Reading a nanobody interface one replacement at a time

A helical glutamine, able both to donate and to accept hydrogen bonds, marks this site on 2-amino-4-hydroxy-6-hydroxymethyldihydropteridine pyrophosphokinase, a folate-pathway enzyme from Pseudomonadota. Every structure and binding outcome here is computed, and none has been measured.

Target: MNHEVSHTLCYLGLGGNLGHPMALFDEVIDYFRAHSCAKAVRESLRFESAPVDATGPNYVNSVLELMWQGNAEQLLHTCMAIESQLGRVRTTRNAPRPIDVDVLLFGQQTVNTSQLKVPHPRMHLRRFVLDPLLQLNPEIEIPGLGPAKNHLPGTLDQIVKAI

Starting nanobody: EVQLVESGGGLVQAGGSLRLSCAASGSNFEYSSLRWYRQAPGKQRELVASILPLGLAAYVDSVKGRFTISRDNAENTLYLQMNSLKPEDTAVYYCWDRDLSTNADGYWGQGTQVTVSS

Numbering runs sequentially along each chain, not by an antibody scheme. The glutamine is target Q85, which meets the binder's CDR2 loop. A second target helix presents acidic D26, E27 and D30 toward CDR1 and CDR3. Each variant is built on the current lead, the best design so far, beginning with this one.

1. After E30D and S33K in CDR1, the binder is predicted to hold the target far more loosely than the current lead does. Binder E30 forms a salt bridge with target R88, and binder S33 hydrogen-bonds to target E27. The variant cannot be placed reliably. Aspartate may fall short, or lysine may crowd a space suited to serine.

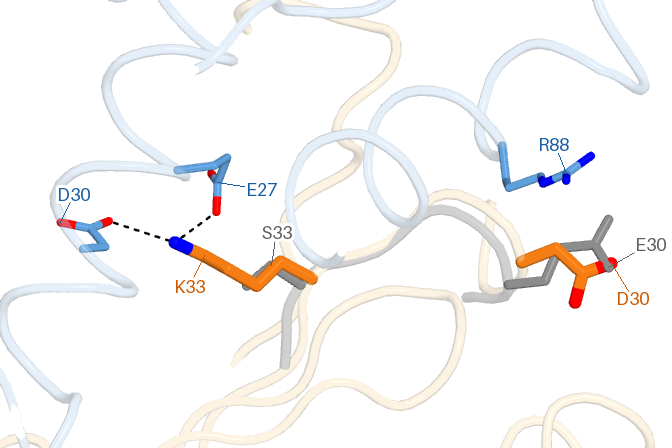
E30D and S33K near target E27, D30 and R88, with old side chains gray, new ones orange and target residues blue. The close-ups each come from a single predicted structure, whose polar contacts are dashed; the discussion ignores those that don't recur across predictions.

2. For L54V with L56Y in CDR2, the predicted verdict is a greatly impaired binder. Binder L54 lies against target Q85, while binder L56 nestles among target Y31, A81, I82 and Q85. No dependable pose emerges. Tyrosine may be too large for that mostly nonpolar patch, though valine could also contribute.

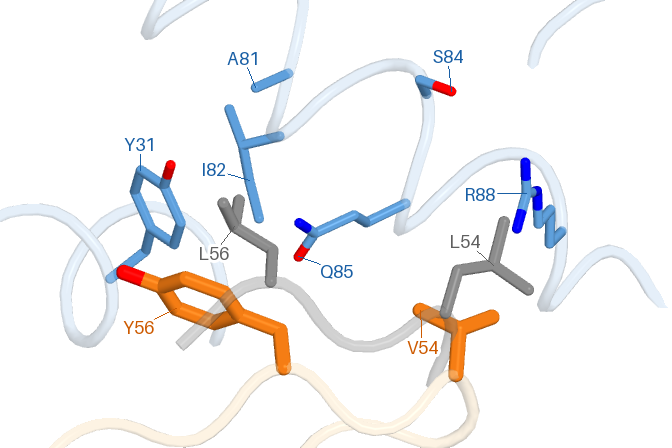
L54V and L56Y near target Y31, A81, I82 and Q85.

3. Relative to the current lead, Y31L with L52I greatly weakens the predicted association. Binder Y31 rests on target R88 and binder L52 on target Q85, and the variant's placement is uncertain. Losing an aromatic face against arginine could matter, as could isoleucine's branching near the backbone.

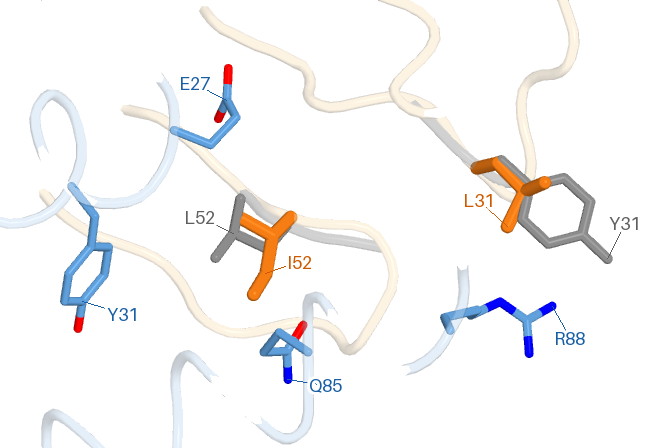
Y31L and L52I laid onto the earlier design's pose, near target Q85 and R88.

4. With L52N and L56Y, the modelled grip is far looser than the current lead's. Both binder leucines touch target Q85, but their successors have no trustworthy position. L56Y, shared with variant 2, is a suspect, although polar asparagine also removes nonpolar surface.

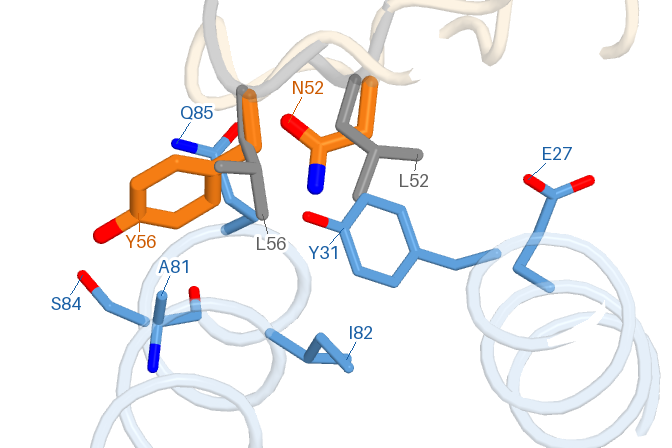
L52N and L56Y laid onto the earlier design's pose, near target Y31, I82 and Q85.

5. The L100I variant, in CDR3, is predicted to be a roughly equivalent binder. Isoleucine keeps the contact with target E27 and trades target L24 for L86. Binder L52, A57 and Y59 gain contacts around target Y31 and A34, while binder N103 loses target P21, M22 and A23. These shifts seem to cancel, and the current lead stays.

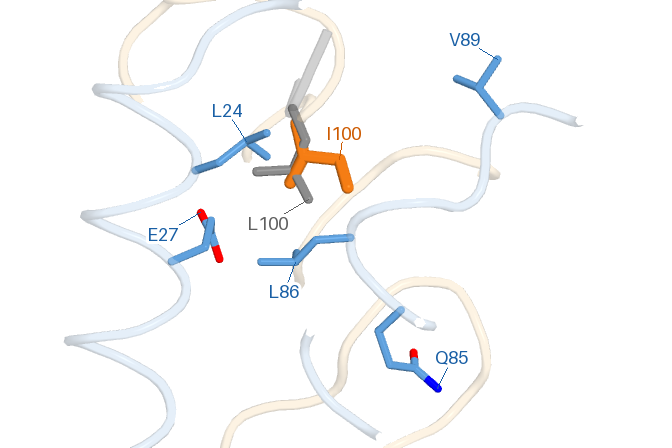
L100I near target L24, E27 and L86.

6. Compared with the current lead, L56E weakens the predicted association. Leucine covers target Y31, A81, I82 and Q85, whereas the glutamate variant finds no convincing pose. Burying a charge there probably costs favorable interactions with water and offers little in return.

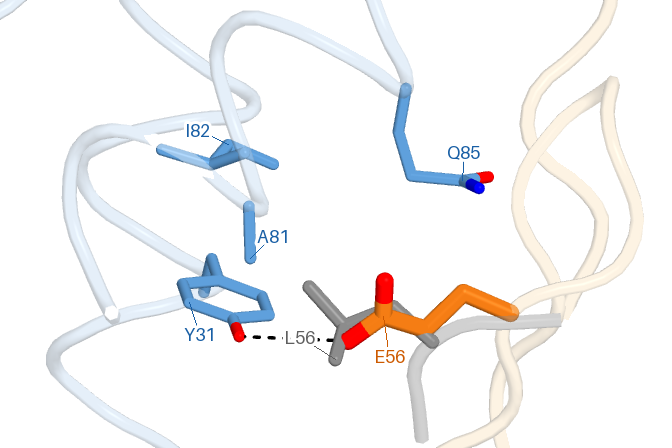
L56E near target Y31, A81, I82 and Q85.

7. After L54G, the binder is predicted to hold on more tightly, and this variant becomes the current lead. Glycine gives up leucine's side-chain contact with target Q85 but keeps the backbone hydrogen bond. Binder L100 gains target A23 and V89, while binder R98 loses its salt bridge to target E27. Glycine's conformational freedom may let the loop settle more comfortably.

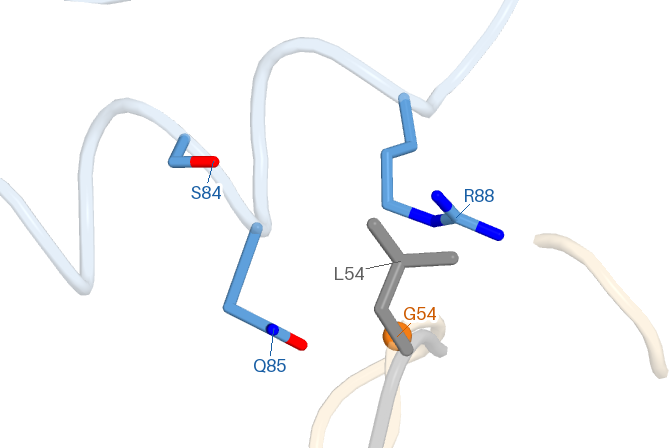
L54G near target S84, Q85 and R88.

8. For S33R with R35K, the computed verdict is a much poorer binder. Binder S33 hydrogen-bonds to target E27, and binder R35 forms salt bridges with target E27 and D30. The variant has no reliable pose despite adding positive charge beside these acids. As in variant 1, a long side chain at binder position 33 may not fit, and lysine may not reproduce arginine's bridging geometry.

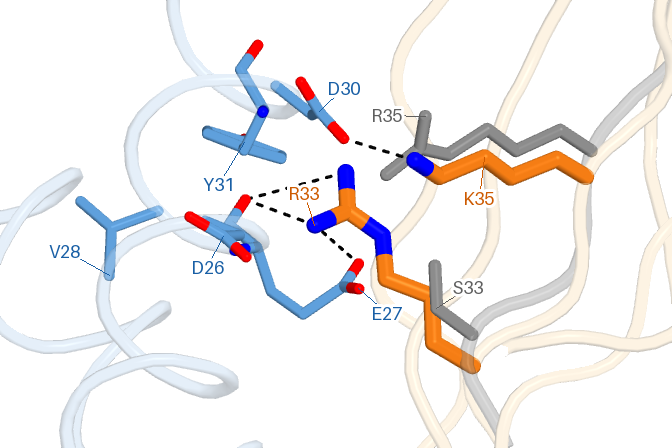
S33R and R35K near target D26, E27 and D30.

9. Relative to the current lead, P53G with L100I sharply weakens the modelled association. Binder P53 only grazes target Q85 and V89, while binder L100 touches target A23, L24, E27 and V89. The variant's pose is unresolved. L100I is tolerated in the starting design, so three consecutive glycines may make CDR2 too flexible, but P53G is not tested alone.

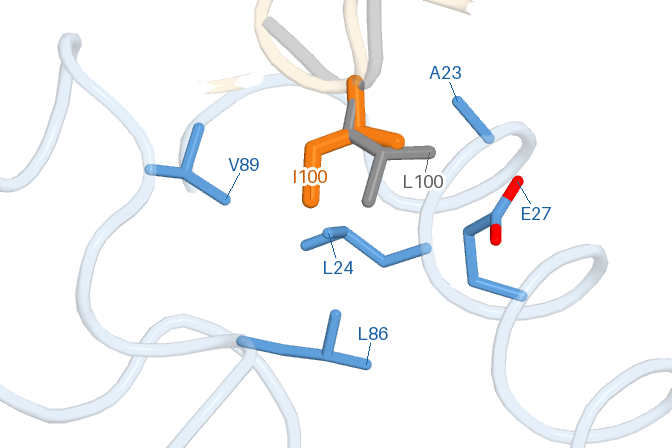
L100I near target A23, L24, E27, L86 and V89.

10. With G55S and L56Y, the binder is expected to hold on far more loosely. Both original residues hydrogen-bond to target Q85 through their backbones, and the variant cannot be positioned with confidence. L56Y again accompanies a large loss, though serine might also disturb a turn that needs glycine.

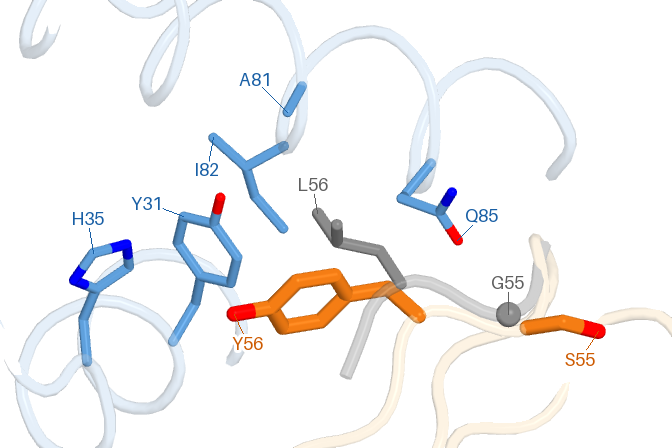
G55S and L56Y near target Y31, A81, I82 and Q85.

11. The variant combining Y31R and A57T is predicted to be an impaired binder. In the current lead, binder Y31 lies against target V89 and R90, which arginine hardly reaches. Binder position 57 only brushes target Y31 before and after, and binder L100 loses target A23. The missing ring is the likelier cause, though the replacements are not separated.

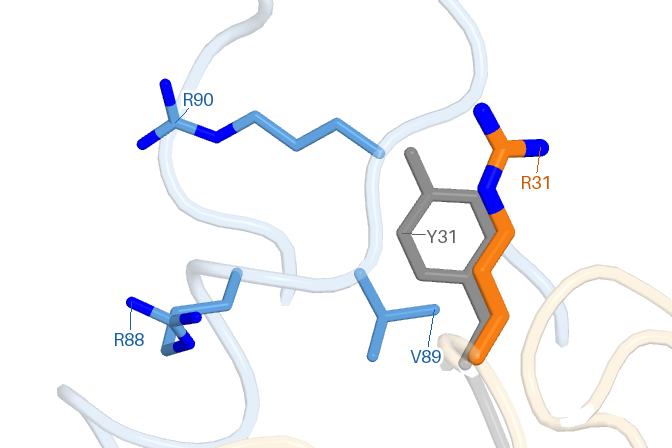
Y31R near target R88, V89 and R90.

12. Against the current lead, T102G in CDR3 weakens the predicted association. Threonine skims target P21 and A23, and glycine skims target H20. Binder Y31, L100 and N103 lose contact with target R90, A23 and P21, respectively. A residue with little direct contact may still help position its neighbors.

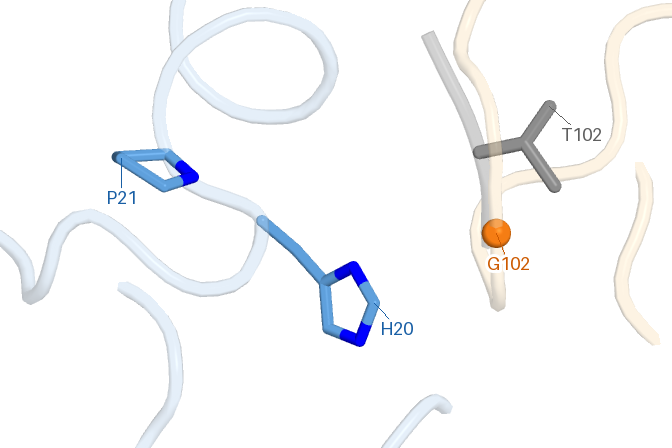
T102G near target H20 and P21.

13. After R98N, the predicted hold is far looser than the current lead's. Binder R98 rests on target A23 and forms a salt bridge with target D26, while the variant yields no credible pose. Short, neutral asparagine probably lacks both the reach and the charge this acidic helix calls for.

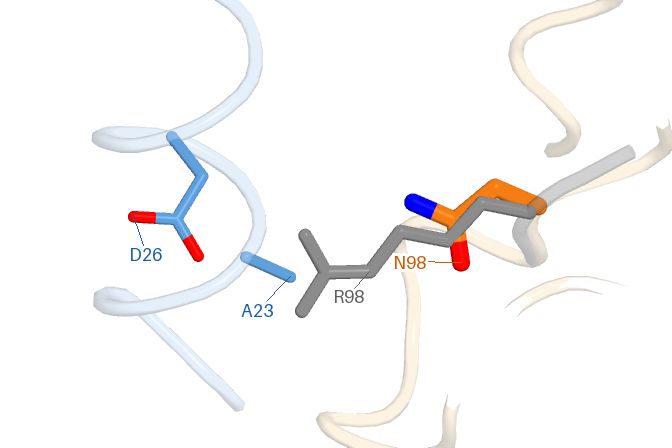
R98N near target A23 and D26.

14. For P53L with T102G, the predicted verdict is a greatly improved binder, which becomes the current lead. Where proline makes only glancing contact, leucine settles against target R88 and V89, and the backbone of binder G102 hydrogen-bonds to target H20. Binder A57 and Y59 gain backbone hydrogen bonds to target Y31 and A34, and binder D61 reaches target S36, although binder S33, L100 and N103 lose some packing. Only P53L separates this from variant 12, so leucine drives the gain in this setting, plausibly by covering nonpolar surface. Whether G102 now helps is untested.

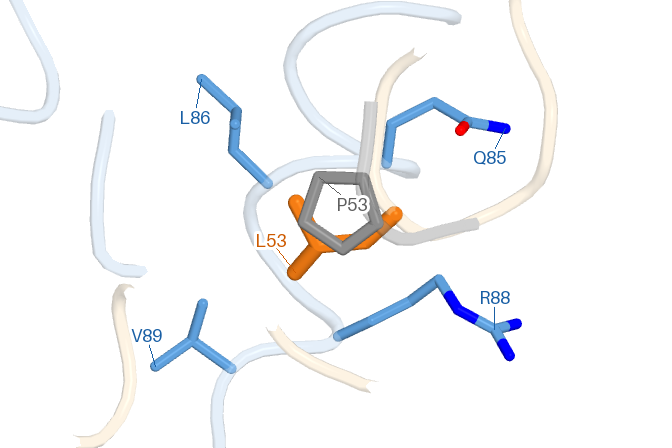
P53L near target Q85, L86, R88 and V89.

15. Relative to the current lead, L52Y with L53Y greatly weakens the computed association. Binder L52 sits against target Y31 and Q85, and binder L53 against target R88 and V89. The variant has no dependable placement. Two adjacent rings may overfill the space, but either could be responsible.

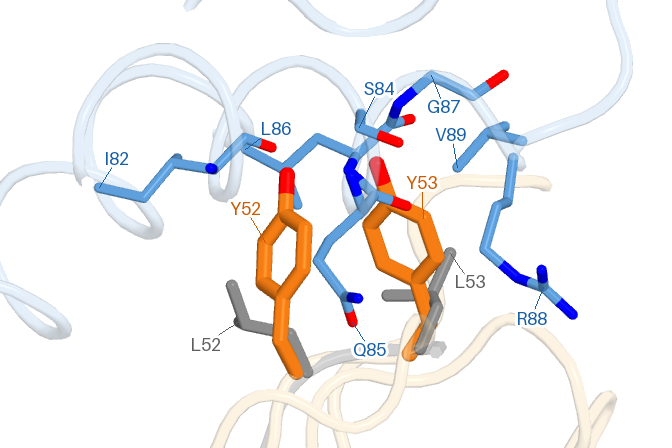
L52Y and L53Y laid onto the earlier design's pose, near target Q85, R88 and V89.

16. After L53P and G54L restore the starting CDR2, the binder is predicted to hold on far more loosely. Proline merely brushes target Q85, while binder L54 touches target Q85 and R88 and keeps the backbone hydrogen bond. Binder N103 gains target H20, but binder Y31 loses target R88, and binder L52 and A57 lose target Y31. Together with variants 7 and 14, this suggests that leucine serves better at binder position 53 than at 54.

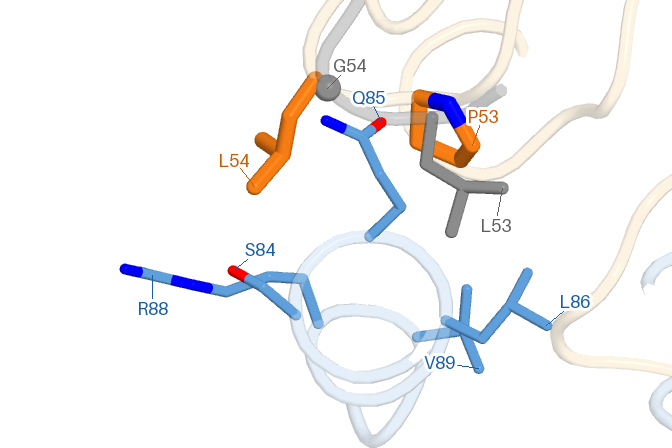
L53P and G54L near target Q85, R88 and V89.

The best design overall is variant 14, which carries P53L, L54G and T102G. It is predicted to bind far better than the start, with a confidently modelled interface.

Final nanobody: EVQLVESGGGLVQAGGSLRLSCAASGSNFEYSSLRWYRQAPGKQRELVASILLGGLAAYVDSVKGRFTISRDNAENTLYLQMNSLKPEDTAVYYCWDRDLSGNADGYWGQGTQVTVSS

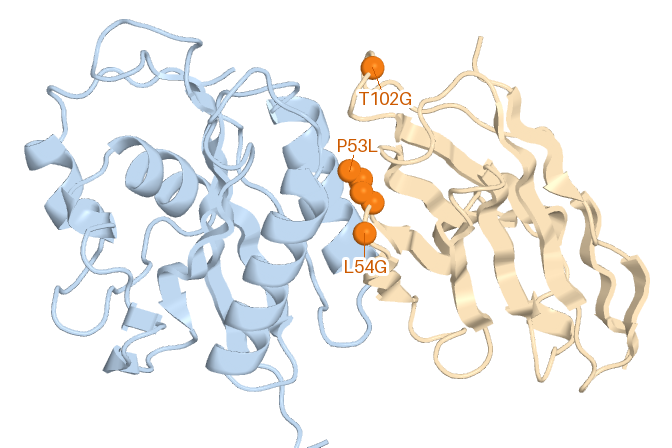
The final complex, with the target pale blue, the binder pale orange and side chains that differ from the start as orange spheres.

The predictions favor a CDR2 that combines leucines at binder positions 52, 53 and 56 with glycines at 54 and 55. The leucines cover target Y31, A81, I82, R88 and V89, while the loop's backbone hydrogen-bonds to target Q85. Binder residues 57, 59 and 60 add backbone bonds to target Y31 or A34. Along the acidic helix, the models favor arginines at binder 35 and 98 for target D26, E27 and D30, with a small hydrogen-bonding residue at binder 33. They also favor an aromatic ring at binder 31, against target R88 and V89, and an aliphatic side chain at binder 100.

The predictions argue against an acid at binder 56, a short neutral residue at 98, and T102G without leucine at 53. Tyrosine at binder 52, 53 or 56 and long basic residues at 33 also look unfavorable, although that evidence comes only from paired replacements.